The target is a bacterial NIF system FeS cluster assembly NifU N-terminal domain-containing protein.

Target sequence, whose residues are written without a prefix: MINLKIIKLASSTGNVGLKNKFTHKSSIKNSLCGDFIKTEFVVKNSKIESMRYETESCILCEASASLFSKKVKNCKINDLIKDVLKFKKLKKNMNYQLPNKFKEFSKLVDKKNFNRFNCVILPMEAFLKAFKIN

Starting antibody Fv, with heavy (H:) and light (L:) chains each numbered sequentially: VH: QVQLVQSGAEVKKPGSSVKVSCKASGYTFSYSYLHWVRQAPGQGLEWMGIIFVVDGIPYYNQRFKGRVTITADESTSTAYMELSSLRSEDTAVYYCARQNSFVSPFAYWGQGTLVTVSS VL: DIVMTQTPLSLSVTPGQPASISCRSSQSLDSDHGVSFLHWYLQKPGQSPQLLIYKESNRYSGVPDRFSGSGSGTDFTLKISRVEAEDVGVYYCMQQSPLSYTFGQGTKLEIK

This is the structural model for those sequences.
Amino acid sequence: MINLKIIKLASSTGNVGLKNKFTHKSSIKNSLCGDFIKTEFVVKNSKIESMRYETESCILCEASASLFSKKVKNCKINDLIKDVLKFKKLKKNMNYQLPNKFKEFSKLVDKKNFNRFNCVILPMEAFLKAFKIN
Amino acid sequence: QVQLVQSGAEVKKPGSSVKVSCKASGYTFSYSYLHWVRQAPGQGLEWMGIIFVVDGIPYYNQRFKGRVTITADESTSTAYMELSSLRSEDTAVYYCARQNSFVSPFAYWGQGTLVTVSS
Amino acid sequence: DIVMTQTPLSLSVTPGQPASISCRSSQSLDSDHGVSFLHWYLQKPGQSPQLLIYKESNRYSGVPDRFSGSGSGTDFTLKISRVEAEDVGVYYCMQQSPLSYTFGQGTKLEIK
């Protein structure tokens, strides 16, 4: 389901566009639908100062990338890794409660959109790859 | 390379319908956004609508709502625009255009399809 | 609808001279991050539109550096530092708001 809230998130450009300015980067492609995202992270003092991205993907992935890029600002790397890994558990257990930092993702991962979970998770997968977490 | 190849020119009578096709190649069709834009002879460009291909959901310029139908067939990588209840004012070149991401411009355009509406 | 108004509608330029095209929107195009979704296209005679400038000032791949864009809010400008014969055609600005895409009327550029 695509609503105005998802469209507004996908339209946000504050963090769109790579600038070749990063401490960590990644490129990842969803093999099932062909969505891709490229990311650049700037880390200072073990906190994410910024995340920038470019993506060619469905609107749910673009909305997720926009929201994630805002939520990661000032996060400690290790705390964010734990929260992302908890978020990924939704793929196997739909009753798992979203981490408080990510509760705004409830519109993107609700039961009506769950077949699109791989689109929503793509920016988080790119984060894990950029920090070499498997 | 990205290509958008449209169906050939058409001549139609007022009151009839036309369906223009746009076949995409050189990229993954499903995750793209396709637009339709028309241009009357000697006139400027007018946006008609968009389709979110993977979702199959169109959105239309309100000037055309009720007369235009935009669809996509992922199995053939082809989008369609159907305009009904044609009038002579609908004589135009109709373009499809690809938007790579929701925040990008229309960088790739089809060659255009001339639709002539005359009695 | 956001109305886009271009001036001039027609421009005749001696080769090698600069050209400037103005685009004004009926309401501000500023985003929440200060970047306006305002793009410029060139339609050469007999061709489909081609992208020149996106998001105010970014040149699209393969566009010569004699083309530049600027502006914010409601006022935007496309400049050609030295016009060449291949630059003839109709120039359009386009605003991009979510599900709302509006072109200016076009500016025809000719060589004098």

All structures and changes in binding described here are computed predictions, not experimental observations.

What does H:Y31->S do to the starting antibody? The design is superior by the score and becomes the baseline. In CDR-H1, the tyrosine rests against target G34. Serine instead hydrogen-bonds to the backbone of C33, G34 and D35 and to the D35 side chain, while its own backbone pairs with that of S57. H:T28 and H:S30 also gain contacts, which suggests that a small residue lets the loop settle closer.

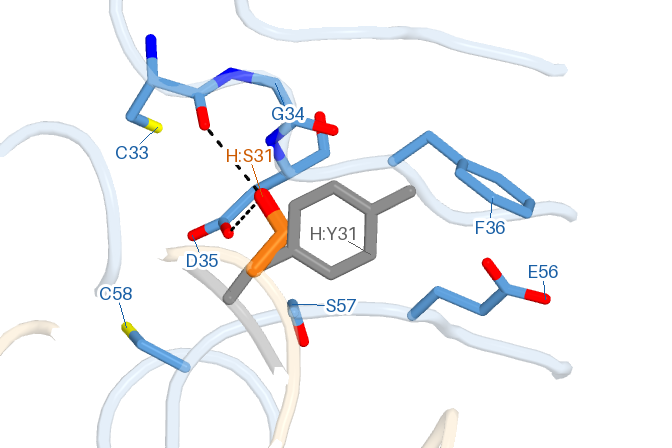
H:Y31->S near target C33, G34, D35 and S57, with the old side chain gray, the new one orange and target residues blue. These views use one predicted model apiece and draw its polar contacts as dashes; the description keeps to bonds found in a majority of the models.

How does H:V54->G, in CDR-H2, compare with this baseline? The two are about level by the score, so valine stays. It touches target C58 and R116, whereas glycine makes no lasting contact. The valine's packing therefore appears to contribute little.

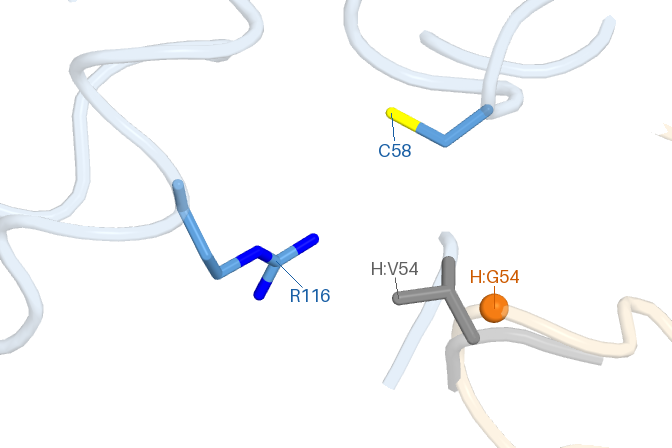
H:V54->G beside target C58 and R116.

What comes of changing both CDR3 loops with H:N100->K + H:F102->H + L:L99->S? By the score, the design is far inferior. In the baseline, H:N100 hydrogen-bonds to target E56, H:F102 lies against I7, A10 and I59, and L:L99 also meets I7. The mutant cannot be placed reliably on the target, so its contacts are unknown. Making two hydrophobic residues polar is a plausible cause, but the lysine's effect cannot be separated from theirs.

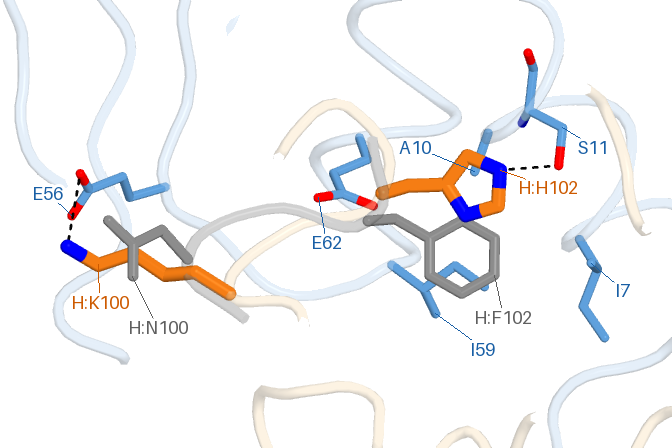
H:N100->K and H:F102->H with target I7, A10, E56, I59 and E62.

Where does the CDR-H2 mutation H:I57->T rank? It is superior by the score and is carried forward. Isoleucine only grazes target I2, while threonine contacts both M1 and I2 and hydrogen-bonds to the I2 backbone. H:D55 gains a bond to that backbone too, and H:F52 reaches I7. The exposed main chain at the target's N-terminus probably suits a short side chain with a hydroxyl.

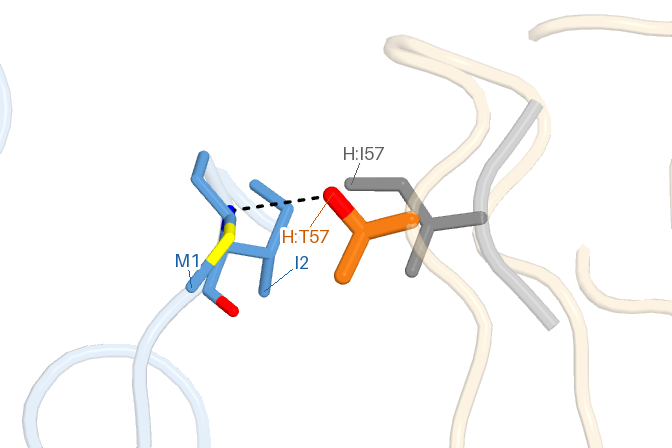
H:I57->T next to target M1 and I2.

How does H:Y33->F + H:V54->G + H:N100->L fare? The score rates it inferior, and the baseline holds. H:Y33, in CDR-H1, hydrogen-bonds to target E62 and the backbone of S57, C58 and I59; phenylalanine, lacking the hydroxyl, merely leans on I59 and E62. Glycine hardly reaches R116, and leucine sits against E56 as asparagine does. H:D55 and H:Y59 each lose a contact. Since glycine alone is neutral in the earlier baseline, suspicion falls on the two nonpolar replacements beside glutamates, though neither is tested separately.

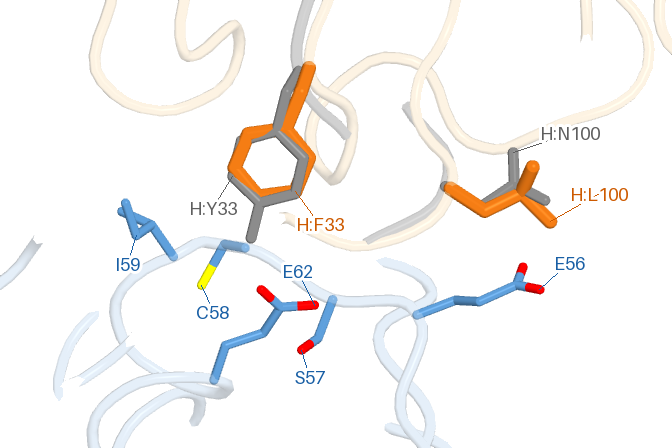
H:Y33->F and H:N100->L with target E56, S57, C58, I59 and E62.

What happens when H:V54->D puts an acid near target R116? The result is inferior by the score and is not kept. Aspartate forms a salt bridge with R116 and still touches C58, but gives up the contact with I2 and the backbone hydrogen bond to R116. Elsewhere, H:Y59 leaves L4 and L:P98 leaves S11. Because glycine is tolerated here, the cost may come less from removing valine than from partly burying a charge, which a salt bridge need not repay.

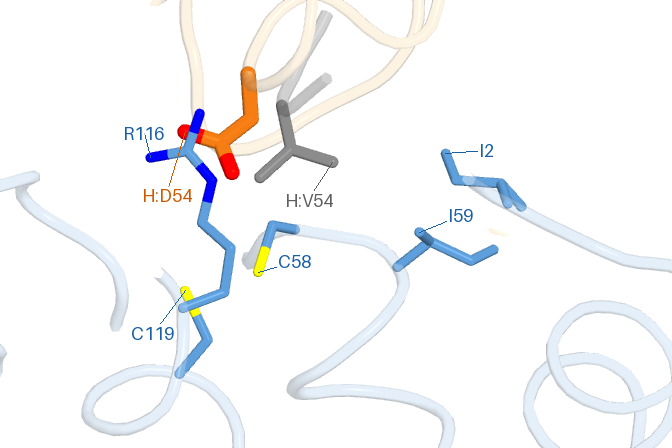
H:V54->D among target I2, C58 and R116.

What is the effect of H:Y33->N + H:N100->S + L:F37->L? This design is superior by the score, and all three mutations enter the baseline. The tyrosine's hydrogen bonds disappear, as does the contact of L:F37 in CDR-L1 with target T13, and neither replacement engages the target steadily. However, H:S100 stays against E56 and adds a backbone-to-backbone bond with S57. H:S31 trades several contacts for packing on G34 and a backbone bond with C58, and the H:V103 backbone bonds to E62. Smaller side chains may let the main chains meet more closely, but no single mutation can take the credit.

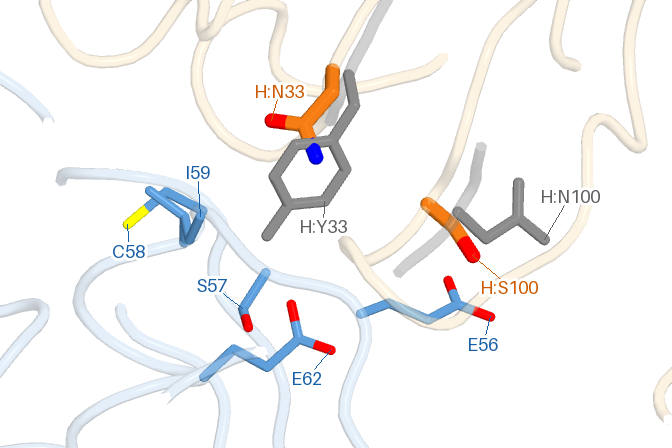
H:Y33->N and H:N100->S facing target E56, S57, C58, I59 and E62.

How does H:V54->D + H:Y59->W + L:H33->W measure up? It proves far inferior by the score. Of the valine's partners, target I2, C58 and R116, aspartate retains only C58. In CDR-H2, H:W59 still covers L4 and I7 but lacks the tyrosine's bond to the I2 backbone. In CDR-L1, L:W33 exchanges the histidine's contact with G14 for I7, K8, S11 and a backbone bond with S12. H:T57 also loses its bond to I2. Aspartate is unfavorable alone and likely contributes, while the share of the tryptophans is unresolved.

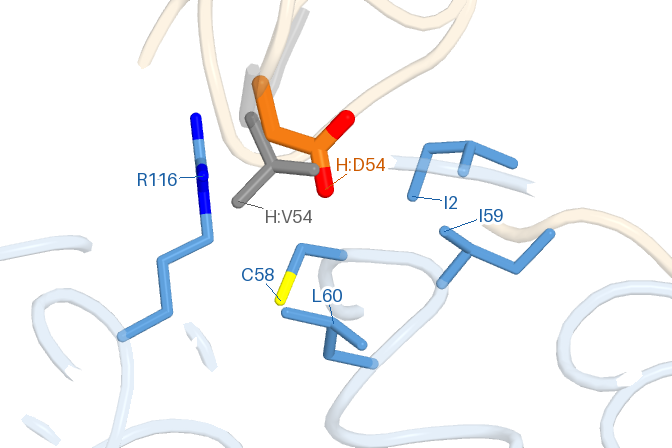
H:V54->D with target I2, C58, I59, L60 and R116.

What does a larger ring in CDR-H2, H:F52->W, bring? The design is inferior by the score, so phenylalanine remains. Both rings touch the hydrophobic cluster of target I2, I7 and I59. The difference lies in their neighbors: H:V54 loses contact with I2, and H:T57 and H:Y59 lose their bonds to its backbone. The bulkier indole seems to disturb the loop's fit around the N-terminus.

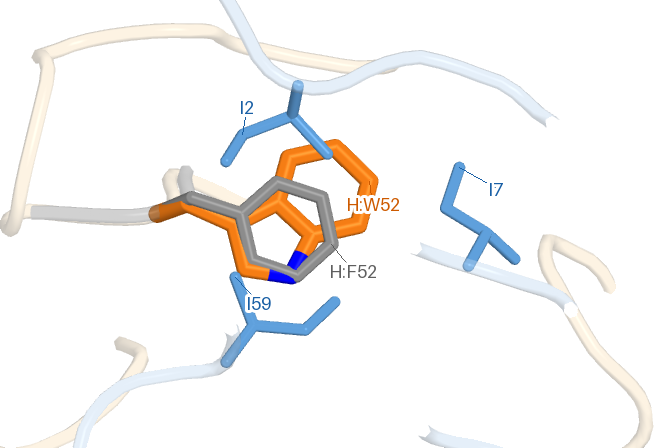
H:F52->W against target I2, I7 and I59.

What if H:S31->Y restores the starting residue in the present baseline? The reversion is inferior by the score and is set aside. Tyrosine spreads over target C33, D35, C58 and C119 and keeps the backbone bond with C58. It loses the one with S57, however, and both it and H:T28 come away from G34, although H:T28 gains a bond to C33. Close backbone pairing apparently matters more here than broad side-chain contact.

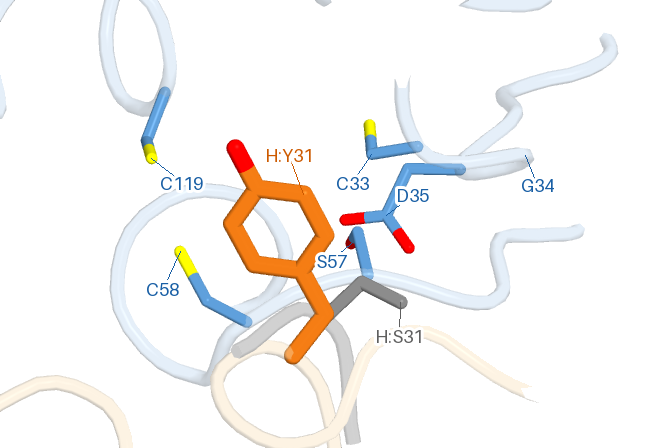
H:S31->Y near target C33, G34, D35, S57, C58 and C119.

How does removing a methyl group through H:T57->S play out? By the score it is essentially a tie, and threonine is retained. Serine loses target M1, and H:Y59 slips off L4, but the contact with I2 and the bond to its backbone persist. This points to the hydroxyl as the useful part of threonine.

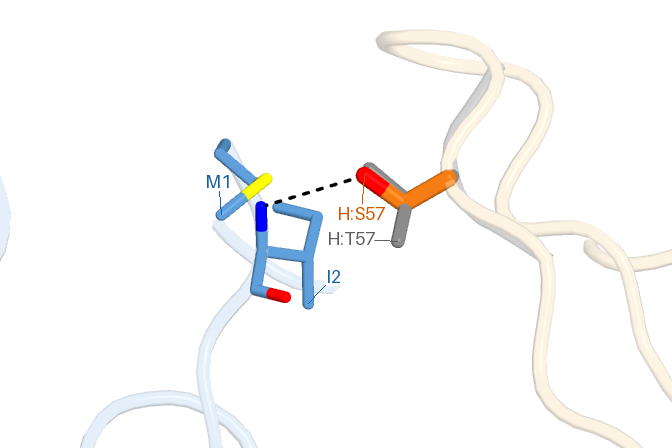
H:T57->S beside target M1 and I2.

Where does H:S31->R + H:T57->V + L:H33->N land? It is inferior to the baseline by the score. Arginine contacts target G34, D35 and S57 but lacks the serine's backbone bond with S57, and H:S100 loses its hold on E56 and S57. Valine, shaped like threonine but without a hydroxyl, only brushes M1 and I2. L:N33 keeps G14 and adds bonds to the backbone of T13 and V16. The heavy-chain losses probably outweigh that gain, in line with the single mutations at those positions.

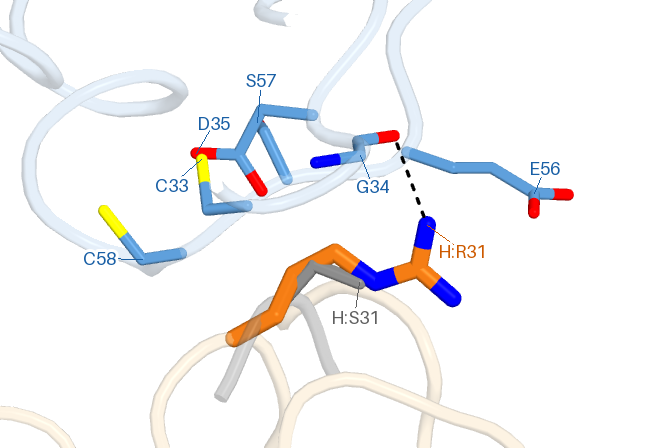
H:S31->R with target G34, D35, E56, S57 and C58.

What follows from H:S100->N + H:S101->Y + H:F102->I in CDR-H3? The score marks this design as far inferior. Asparagine loses the serine's backbone bond with target S57 and makes only glancing contact. Tyrosine lies against T55 and E62 without the hydrogen bond that H:S101 gives E62. Isoleucine reaches the same I7, A10, S11 and I59 as phenylalanine, but its backbone no longer bonds to E62. The loop's lost polar anchoring is a likely explanation, though it cannot be assigned to one mutation.

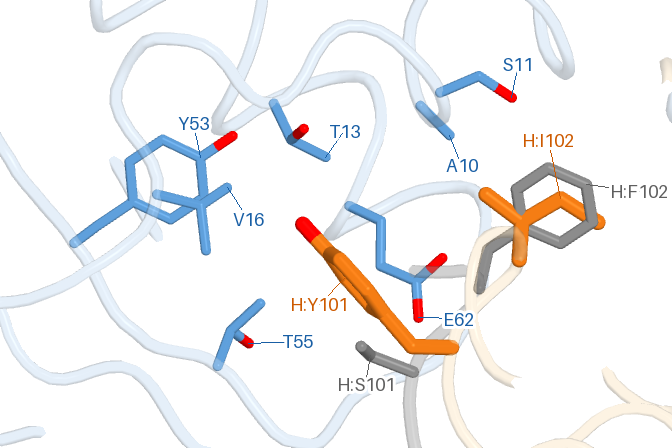
H:S101->Y and H:F102->I among target A10, S11, T55 and E62.

What is the result of H:Y59->F? It is comparable to the baseline by the score, and tyrosine stays. Phenylalanine keeps target I7 but loses L4 and the hydrogen bond to the I2 backbone, and H:T57 loses its own bond there. The contacts do not explain why this costs so little, a reason not to treat any one bond to I2 as essential.

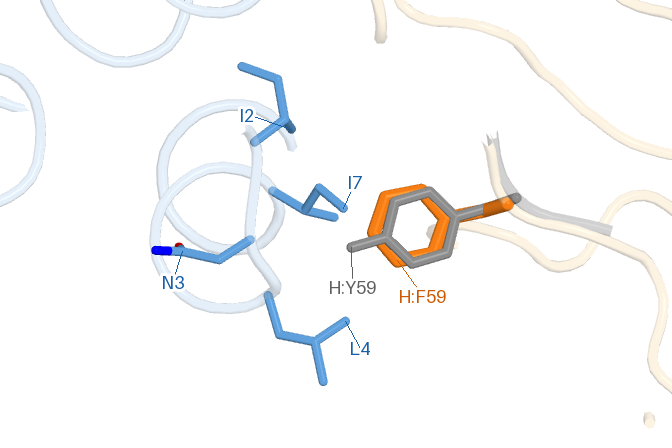
H:Y59->F alongside target I2, N3, L4 and I7.

How does the design respond to H:F52->S? It becomes far inferior by the score. Where phenylalanine spans target I2, I7 and I59, serine scarcely reaches I59. H:V54 and H:T57 also lose interactions with I2, and H:S31 parts from G34. Together with the tryptophan result, this suggests that the cluster needs a hydrophobic partner of about phenylalanine's size.

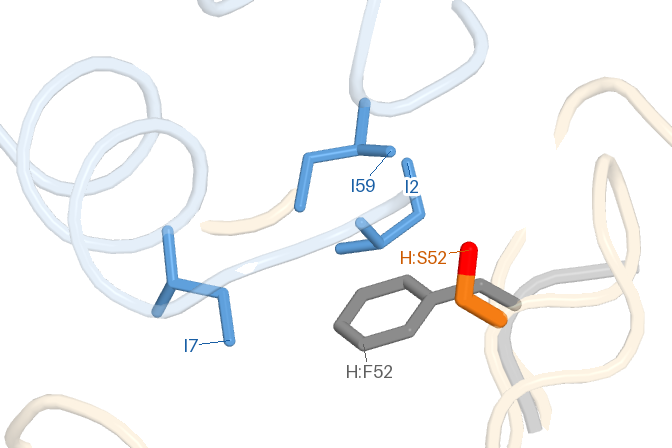
H:F52->S facing target I2, I7 and I59.

What about H:S31->P + H:F52->Y + L:P98->I? By the score, this combination is far inferior. Proline touches target S57 and C58 but makes neither of the serine's backbone bonds, consistent with its lack of an amide hydrogen. Tyrosine keeps the phenylalanine's partners while bringing a hydroxyl to a nonpolar site. In CDR-L3, isoleucine meets I7 and K8 in place of S11. H:T28, H:T57 and H:Y59 lose contacts as well. The missing backbone bonds are a plausible cause, but any of the mutations could contribute.

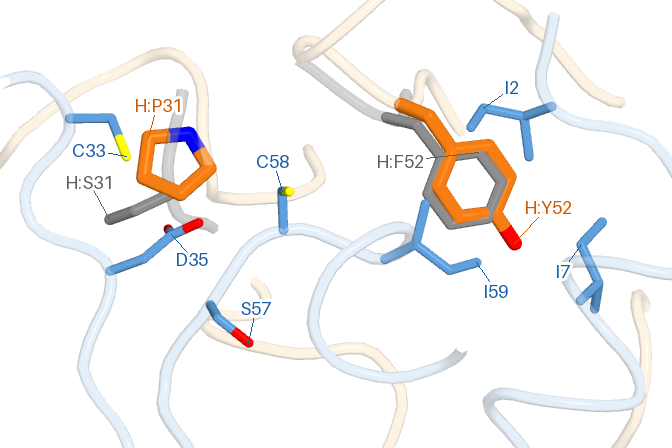
H:S31->P and H:F52->Y with target I2, I7, S57, C58 and I59.

How does H:S100->N + H:V103->T + L:S31->D compare? The score puts it roughly on a par with the baseline, which stays unchanged. Asparagine loses target E56 but here preserves the backbone bond with S57. Threonine gives up the valine's contact with T13, keeps S11 and hydrogen-bonds to E62, while H:S101 loses its bond to E62. In CDR-L1, aspartate bonds to T13, which serine only skims, and L:H33 and L:V35 also reach T13. Gains and losses may simply balance.

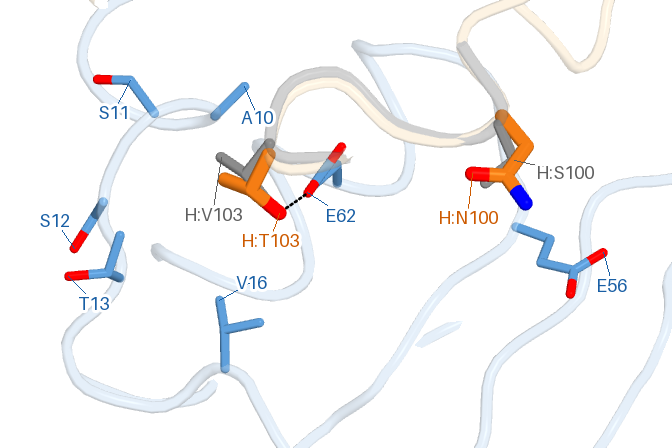
H:S100->N and H:V103->T near target S11, T13, E56 and E62.

The best design overall carries H:Y31->S + H:Y33->N + H:I57->T + H:N100->S + L:F37->L. It is far superior to the start by the score, and its interface is predicted with confidence.

Its sequence: VH: QVQLVQSGAEVKKPGSSVKVSCKASGYTFSSSNLHWVRQAPGQGLEWMGIIFVVDGTPYYNQRFKGRVTITADESTSTAYMELSSLRSEDTAVYYCARQSSFVSPFAYWGQGTLVTVSS VL: DIVMTQTPLSLSVTPGQPASISCRSSQSLDSDHGVSLLHWYLQKPGQSPQLLIYKESNRYSGVPDRFSGSGSGTDFTLKISRVEAEDVGVYYCMQQSPLSYTFGQGTKLEIK

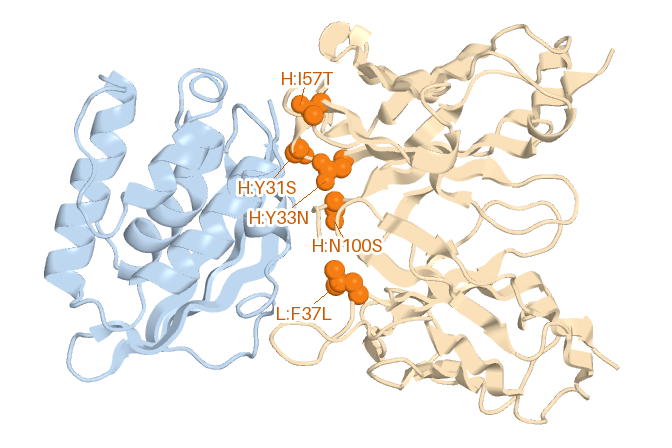
The whole final complex, with the target pale blue, the binder pale orange and side chains that differ from the start as orange spheres.

Against this target, the predictions favor a hydrophobic center surrounded by small residues that allow backbone hydrogen bonds. H:F52 and H:F102 form that center over target I2, I7, A10 and I59. The evidence is clearest for H:F52, where tryptophan lowers predicted binding and serine lowers it greatly. H:F102 looks worth keeping too, although it is replaced only in combinations.

Around the center, the predictions favor serine at H:31, whose backbone pairs with target S57 and C58, and threonine or serine at H:57, beside I2. In CDR-H3, they favor retaining hydrogen bonds to E62 and the backbone bond from H:100 to S57, which serine or, in some settings, asparagine can supply. The smaller H:N33, H:S100 and L:L37 are supported as a set. There is room for glycine at H:54 and phenylalanine at H:59.

The substitutions to avoid are tyrosine at H:31, aspartate at H:54, and a larger or much smaller residue at H:52. Hydrophobic residues at H:57 also look unfavorable, as do arginine and proline at H:31, those two on the evidence of combinations alone. An added salt bridge or a wider side-chain contact does not ensure better predicted binding when the neighboring residues lose their fit.